# A nanobody against ribonuclease P protein component 4

The binder covered a surface of strands, loops and a helix edge on ribonuclease P protein component 4 from a Candidatus Woesearchaeota archaeon. There, exposed hydrophobic side chains lay among arginines and lysines. All structures and binding outcomes here were computed, not measured.

Target sequence: MARYYRKPAKQQKLARERITELFSQATLRAQKQPELAKRYVILARKIGMKYKVRIPPELRRRFCRHCNAYWTSANSRIRLRKGMLVMYCLECRHFRRFRYK

Starting nanobody: QVQLVESGGGLVQAGGSLRLSCAASGRTGSIIAMGWFRQAQGKEREFVATILVINDVKYYTNSVKGRFTISRDDATNTVYLQMNSLKPEDTAIYYCAALVSADADDIRGAEYYDYWGQGTQVTVSS

In silico complex, binder last:
Amino acid sequence: MARYYRKPAKQQKLARERITELFSQATLRAQKQPELAKRYVILARKIGMKYKVRIPPELRRRFCRHCNAYWTSANSRIRLRKGMLVMYCLECRHFRRFRYK
Amino acid sequence: QVQLVESGGGLVQAGGSLRLSCAASGRTGSIIAMGWFRQAQGKEREFVATILVINDVKYYTNSVKGRFTISRDDATNTVYLQMNSLKPEDTAIYYCAALVSADADDIRGAEYYDYWGQGTQVTVSS
């Protein structure tokens, strides 16, 4: 049987709103409560997986994909090289690279 | 090709707050980072805070962490510096700067910023 349960569009809309709120809370907590900010990132990713919704690209760029740390000046290092922003996560020693031209 | 206009400076008592604004115009699509530097009388220009356009990650000098917040409005290409718990040591001319260069070893280095505003005076009295 190929039929399977599909998440209602209303539940996906609520999941997107919850994800956005979690990232707003992570931003507020990041300086003084970095472990709480990480927990919000973890929860937002779990919500996205459960309801089949993608975290928006602008929010996906704010944390480390390997350890879920919400990036701040205390836990990241940045260098700019022609066309490339290289972010190094000080928590787990993984790099993330972004093109910006 | 980028013009920066600061506003919001002034005189305030210690413990007070000010909010600086910096509006960017011109070829703003090439801006990689926008930030704030300050220069006190008789001293070298020093880094205060910067924000990355691509992901809004923020960098602060140690002496302002927890007191200053940098933010950006993407729709208006405007950067703000909310300055709370101001101290006399924060007295300086505050300059907005924009980084459009492709290479920078340290985004806290003033030498990597290509465009500068004229500055706005912040004076904190004891």
């Amino acid at each position: 049987m190929a039929r399977y349960y599909r998440k209602p569009a209303k539940q996906q809309k609520l999941a997107r709103e919850r994800i956005t709120e979690l990232f707003s809370q992570a931003t507020l907590r990041a300086q003084k409560q970095p472990e709480l900010a990480k927990r919000y990132v973890i929860l937002a990713r779990k919500i996205g997986m459960k309801y089949k919704v993608r975290i928006p690209p602008e929010l996906r760029r704010r944390f480390c994909r390997h350890c879920n740390a919400y990036w701040t000046s205390a836990n990241s290092r940045i260098r700019l090289r022609k066309g490339m922003l290289v972010m190094y996560c000080l928590e787990c020693r993984h790099f993330r690279r972004f093109r910006y031209k | 090709q980028v013009q920066l206009v600061e506003s919001g400076g002034g005189l305030v008592q210690a413990g007070g707050s000010l909010r600086l604004s910096c509006a960017a115009s011109g070829r703003t699509g090439s801006i990689i980072a926008m930030g704030w530097f300050r220069q006190a009388q008789g001293k070298e220009r020093e880094f205060v805070a910067t924000i990355l356009v691509i992901n809004d990650v923020k960098y602060y000098t140690n002496s302002v962490k927890g007191r200053f917040t940098i933010s950006r409005d993407d729709a208006t290409n405007t950067v703000y510096l909310q300055m709370n718990s101001l101290k006399p040591e924060d007295t300086a001319i505050y300059y907005c700067a924009a980084l459009v260069s492709a290479d920078a070893d340290d985004i806290r280095g003033a030498e990597y910023y290509d465009y500068w505003g004229q500055g706005t005076q912040v004076t904190v009295s004891s």

Numbering runs sequentially along each chain, without an antibody scheme. Each step mutated the binder and was compared with the best design so far.

## The CDR loops against the target's strands

Step 1 changed I to L at position 32, in CDR1, and A to V at position 102, in CDR3. I32 had rested against the target's L80 and Y100, while A102 made backbone hydrogen bonds with its R81, K82 and Y100. Predicted engagement fell, and the pair was dropped. The variant could not be placed reliably, so neither mutation could be singled out.

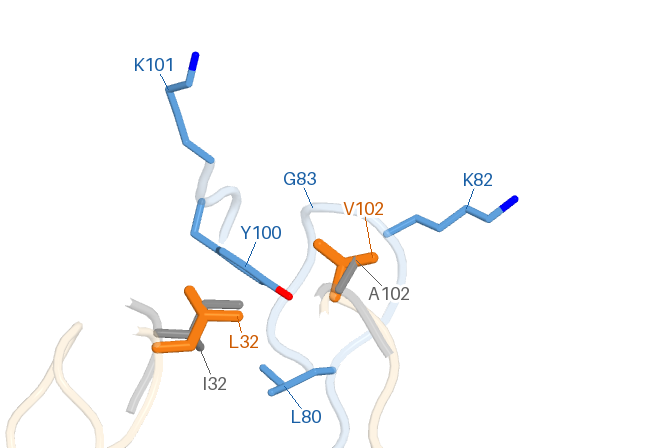
I to L at position 32 and A to V at position 102 near the target's L80, K82 and Y100, with old side chains gray, new ones orange and target residues blue. Here and below, any dashes link polar atoms that lie close in one sampled model; the text counts only contacts that most of the models share.

Step 2 changed L to F at position 52 and Y to F at position 59, both in CDR2, and L to A at position 99, in CDR3. L52 had contacted the target's I78 and L85, and L99 its L80. Y59 lay against S73 and I78 and hydrogen-bonded to S76. The computed outcome was a decline, and the starting design stayed. No dependable pose emerged, though a bulky ring at 52 or lost hydrophobic surface at 99 may have spoiled the fit.

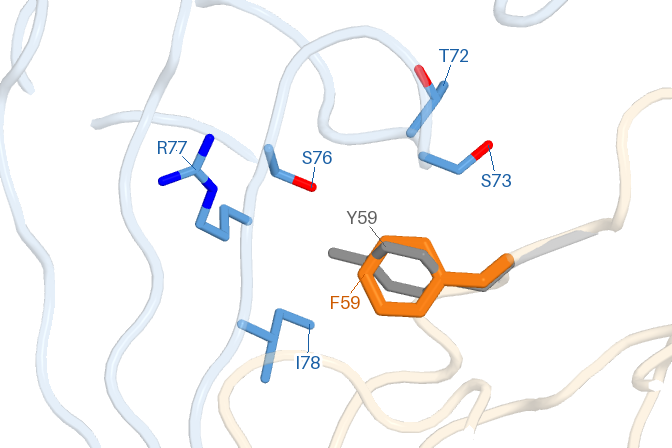
Y to F at position 59, laid onto the earlier design's pose, near the target's S73, S76 and I78.

Step 3 changed K to A at position 58 and A to T at position 104. K58 had grazed the target's T27, T72 and S73, while A104 touched L80 and paired with its backbone. Modelled association seemed to improve, and both mutations were carried forward. T104 kept the L80 contacts. The binder's D105 gained a salt bridge to R79 and its I107 reached I78, although A102 lost its hold on R81 and K82. Threonine suits strand-like backbones, and removing a lysine may help against a basic target, but the two effects were not separated.

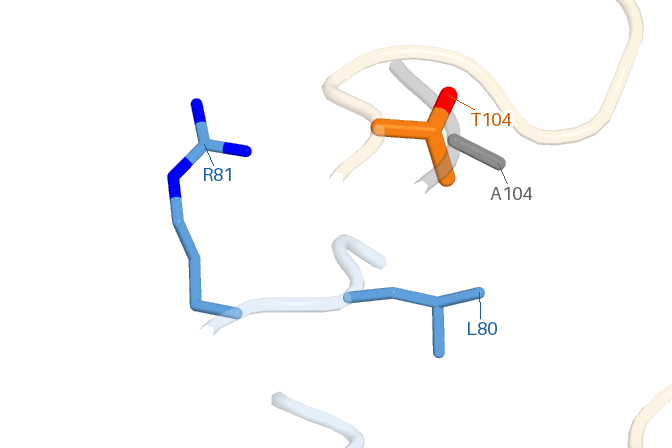
A to T at position 104 beside the target's L80 and R81.

Step 4 changed V to I at position 57, T to E at position 104 and D to E at position 105. V57 had nestled against the target's W71, T72 and M87, T104 held L80, and D105 formed salt bridges with R79 and R81. The variant was expected to bind far more weakly and was discarded. Its placement was uncertain, but extra negative charge was evidently not enough on this basic surface.

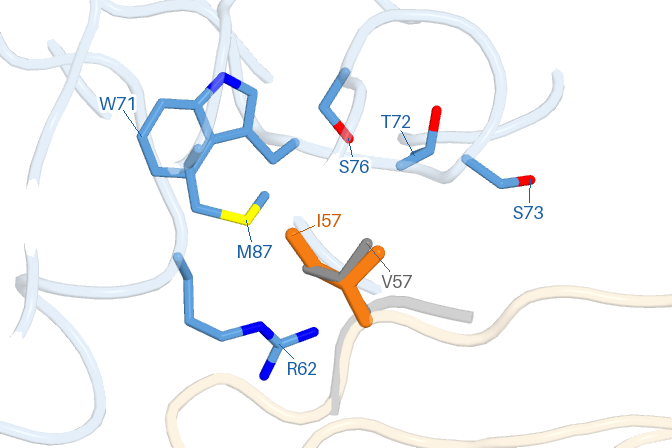
V to I at position 57 near the target's W71, T72 and M87.

Step 5 changed I to M at position 54, in CDR2, and T to W at position 104, the partner of the target's L80. I54 had leaned on R61 and F98, with a backbone hydrogen bond to R61. The variant was predicted to associate much less readily and was not kept. No trustworthy pose was found, though tryptophan may have been too large beside the paired backbones.

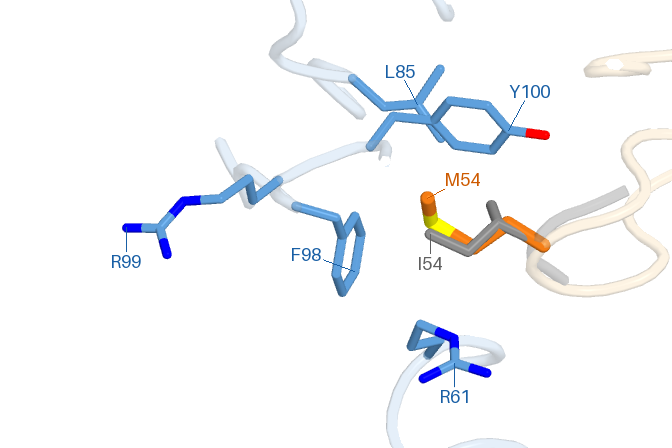
I to M at position 54 near the target's R61, L85 and F98.

## The margins and the R61 and F98 patch

Step 6 changed A to Q at position 58, where alanine had only brushed the target's S73. Predicted engagement was reduced, so alanine stayed. Q58 made the same faint contact, while the binder's I107 lost I78. A small residue may suit this margin, but the local contacts did not show why.

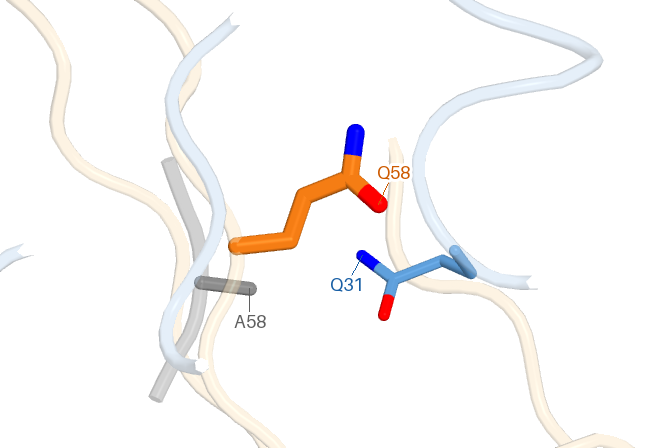
A to Q at position 58 with the target's Q31.

Step 7 changed D to Q at position 114, a CDR3 residue with no lasting target contact. The computed outcome was a large improvement, and the mutation was adopted. Q114 also stayed clear of the target, but the binder's D103 traded a hydrogen bond to the K82 backbone for a salt bridge with R81. The effect was presumably indirect, perhaps through the shape of CDR3.

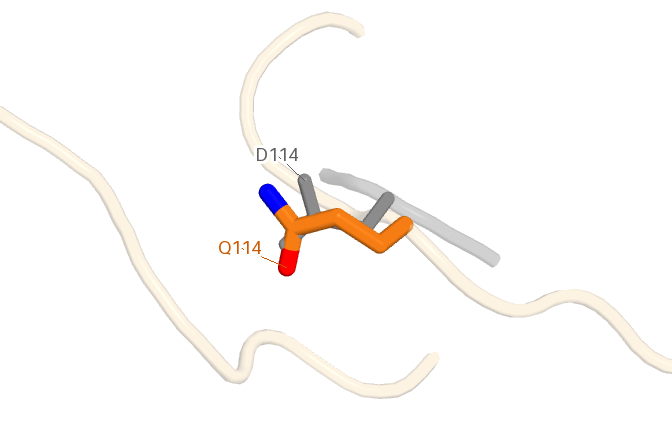
D to Q at position 114, with no target residue close enough to draw.

Step 8 changed I to L at position 54, which lay against the target's R61 and F98, and A to S at position 102, by then only skimming L80, R81, K82 and Y100. Modelled association seemed to deteriorate, and both were dropped. L54 kept the old contacts and added L85, while S102 remained peripheral. The binder's D103 lost its salt bridge and I107 lost L80, suggesting a shift in CDR3.

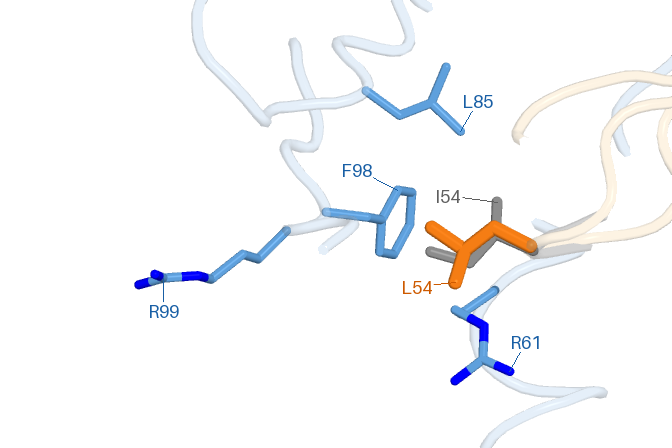
I to L at position 54 near the target's R61, L85 and F98.

Step 9 changed A to L at position 33, M to T at position 34 and I to L at position 54. Only I54 had steady target contacts, with R61 and F98. Binding was expected to be on par with the best design so far, which was retained. L33 grazed L80, T34 made no steady contact, and L54 again added L85. Leucine thus appeared tolerable at 54, casting suspicion on S102 in the previous step without proving it responsible.

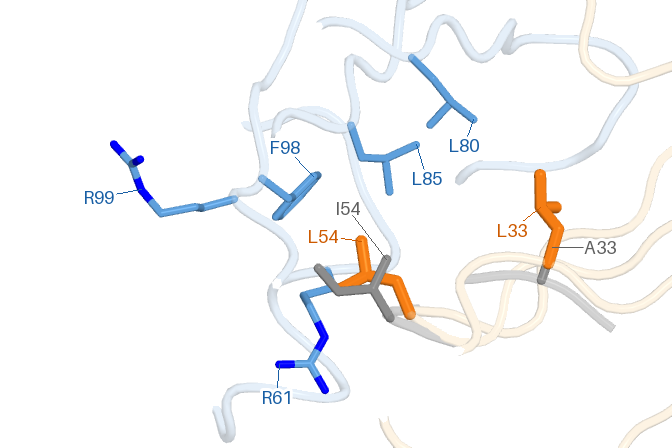
I to L at position 54 and A to L at position 33 near the target's R61, L80, L85 and F98.

## Around L80, R81 and the CDR2 tip

Step 10 changed L to P at position 52 and L to M at position 99. These leucines had covered the target's I78 and L85, and its L80, respectively. The variant was predicted to associate less readily and was set aside. Both replacements kept their partners, and the binder's I54 gained L85, so the contacts did not explain the loss. Proline may have strained the CDR2 backbone.

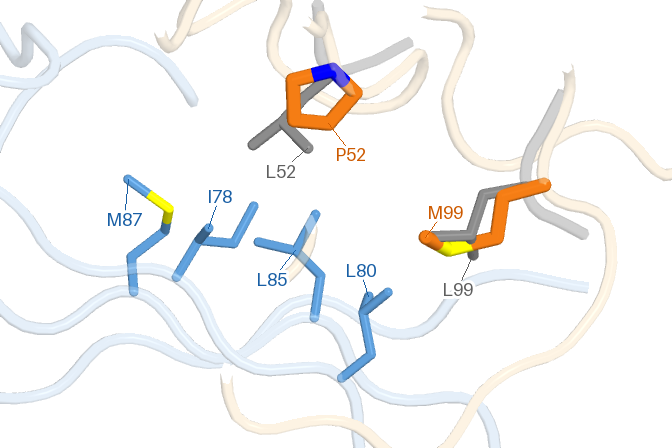
L to P at position 52 and L to M at position 99 near the target's I78, L80 and L85.

Step 11 changed A to T at position 58, at the fringe of the target's S73, and T to S at position 104, which touched L80 and made backbone hydrogen bonds with L80 and R81. Predicted engagement dropped, and neither was kept. Both retained their contacts, but the binder's D103 lost its salt bridge and D105 sat less closely against R79. Threonine's methyl group may have steadied this stretch, although position 58 could also have contributed.

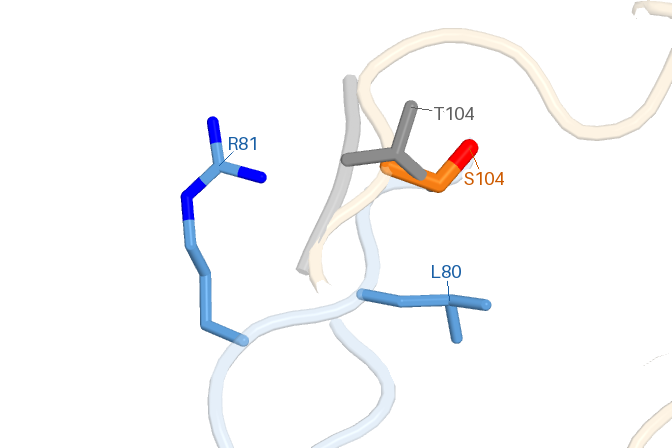
T to S at position 104 beside the target's L80 and R81.

Step 12 changed N to L at position 55, Y to W at position 59 and T to R at position 104. N55 had hydrogen-bonded to the target's R61 backbone, Y59 contacted S73, S76 and I78, and T104 held L80 and R81. The computed outcome was a steep decline, and the set was rejected. L55 spread onto L85, M87 and F98, and W59 onto T72 and M87, but both lost their hydrogen bonds. The binder's I54 left F98, and D103 lost its salt bridge. R104 kept the backbone pairing but brought positive charge near the target's arginines, another possible cost.

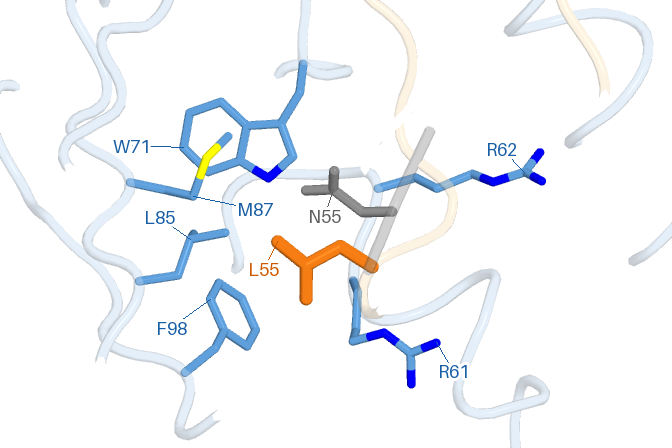
N to L at position 55 near the target's R61, L85, M87 and F98.

Step 13 changed G to S at position 29, a CDR1 site without steady target contact. Modelled association seemed to hold, and glycine was retained. S29 stayed off the target too, which probably explained the tolerance, although the binder's D103 eased away from R81.

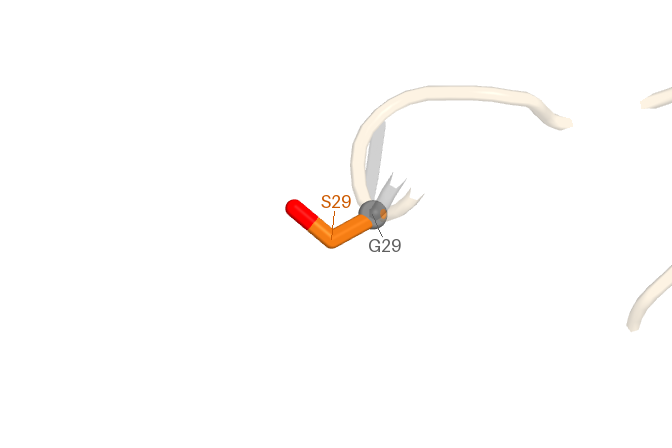
G to S at position 29, with no target residue close enough to draw.

Step 14 changed L to T at position 52, L to W at position 99 and D to E at position 103. L52 had touched the target's I78 and L85, L99 its L80, and D103 formed a salt bridge with R81. The variant was expected to bind far more weakly and was discarded. T52 and W99 kept the same partners, E103 swapped the salt bridge for a hydrogen bond to the K82 backbone, and the binder's V57 moved from W71 to I78. A polar group or a bulky ring may have fitted the hydrophobic patch poorly.

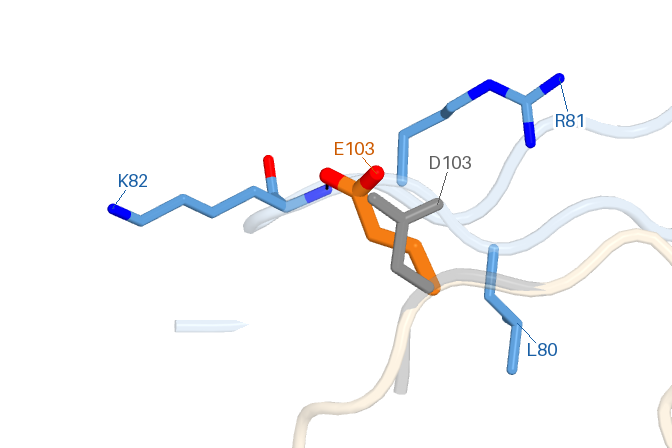
D to E at position 103 near the target's L80, R81 and K82.

Step 15 changed N to Y at position 55, D to E at position 56 and D to Q at position 105. N55 had bonded to the target's R61 backbone, D56 lightly touched R62, and D105 bridged R79 and R81. The variant was predicted to associate much less readily and was dropped. Its pose was unresolved, but neutral glutamine cannot form salt bridges, and tyrosine lacks asparagine's compact amide.

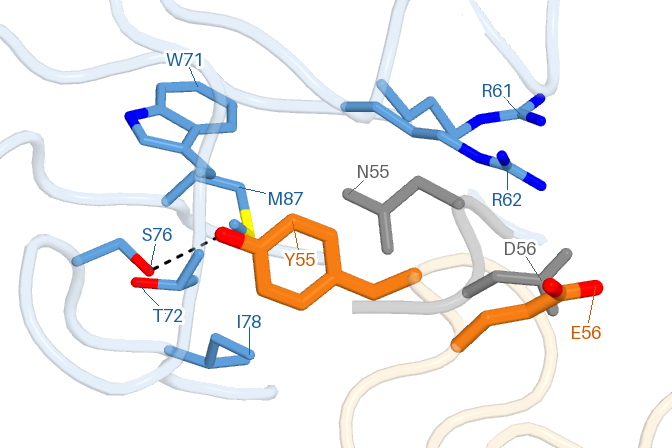
N to Y at position 55 and D to E at position 56 near the target's R61, R62 and W71.

## The patch around I78

Step 16 changed A to L at position 33 alone, where alanine had no steady target contact. Predicted engagement was comparable to the best design so far, and the mutation was not adopted. L33 reached the target's I78 and the binder's L52 gained M87, but D105 lost its salt bridge to R79. These changes may have cancelled out.

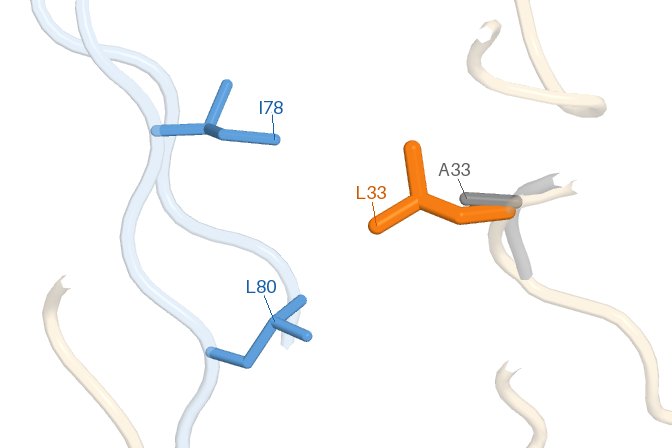
A to L at position 33 near the target's I78 and L80.

Step 17 changed A to M at position 33, L to I at position 52 and Y to D at position 112, in CDR3. Only L52 had steadily touched the target, at I78 and L85. The computed outcome was essentially no change, so the best design so far stood. M33 reached I78, I52 kept both partners, and D112 stayed clear. The patch apparently accepted various aliphatic side chains.

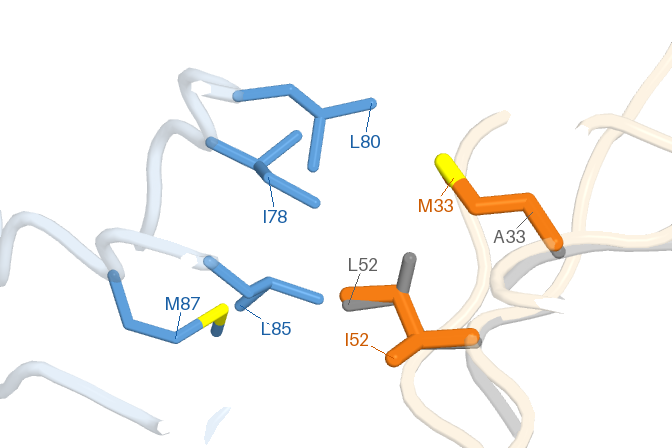
L to I at position 52 and A to M at position 33 near the target's I78, L80 and L85.

Step 18 changed V to W at position 57, T to I at position 104 and D to Y at position 105. V57 had sat against the target's W71, T72 and M87, T104 along L80 and R81, and D105 between R79 and R81. Modelled association seemed to deteriorate sharply, and the set was discarded. No reliable pose remained, with crowding at 57 and the lost charge at 105 both plausible causes.

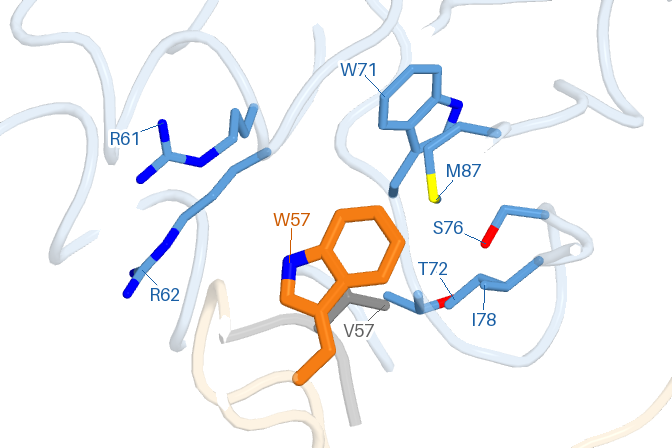
V to W at position 57 near the target's W71, T72 and M87.

Step 19 changed A to L at position 33, L to V at position 52 and Y to L at position 59. A33 had no steady contact, L52 touched the target's I78 and L85, and Y59 contacted S73 and I78 and hydrogen-bonded to S76. The variant was expected to bind more strongly, and all three were kept. L33 grazed L80, V52 retained only L85, and L59 only S73, while the binder's D103 lost its salt bridge. These sparser contacts did not explain the gain, though smaller CDR2 side chains may have made room for L33, which had been neutral alone.

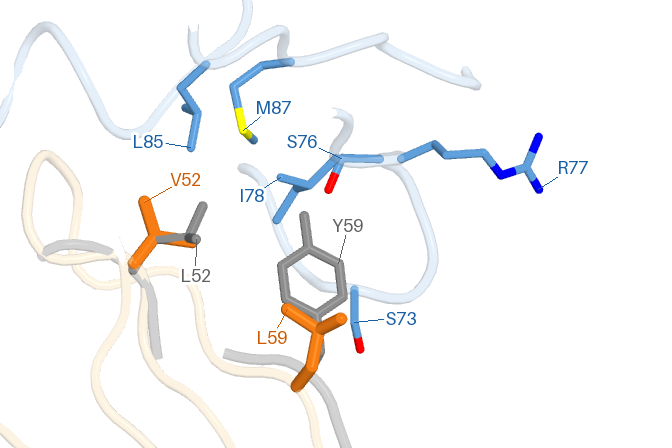
Y to L at position 59 and L to V at position 52 near the target's S73, S76, I78 and L85.

## The interface as a whole

The step 19 design was the best overall, with a confidently modelled interface and predicted binding far better than the start. It carried the binder mutations that gave L33, V52, A58, L59, T104 and Q114.

Final nanobody: QVQLVESGGGLVQAGGSLRLSCAASGRTGSIILMGWFRQAQGKEREFVATIVVINDVALYTNSVKGRFTISRDDATNTVYLQMNSLKPEDTAIYYCAALVSADTDDIRGAEYYQYWGQGTQVTVSS

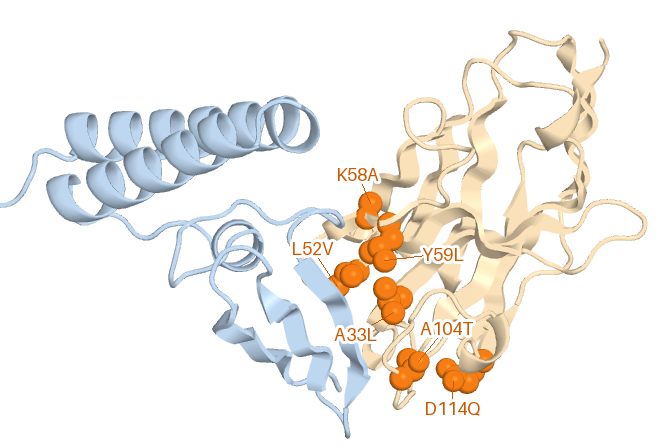
The final complex, with the target pale blue, the binder pale orange and side chains differing from the start as orange spheres.

The predictions favored modest aliphatic side chains over the target's hydrophobic surface. The binder's V52 met L85, I54 met R61 and F98, V57 met W71, T72 and I78, and L59 met S73. Its L99 and I107 covered L80, and I32 touched Y100.

They also favored compact polar residues in the binder: N55 bonding to the target's R61 backbone, T104 pairing with the L80 backbone, and acidic D105 bridging R79 and R81. Away from close contact, alanine was preferred to glutamine at 58, and glutamine strongly preferred to aspartate at 114. The hydrogen bond to S76 and the salt bridge from D103 appeared dispensable.

The predictions argued against aromatic residues at binder positions 52, 55, 57, 99 and 104, and against replacing D105, although all of these were tried only alongside other mutations. Added hydrophobic contact alone did not reliably improve predicted binding.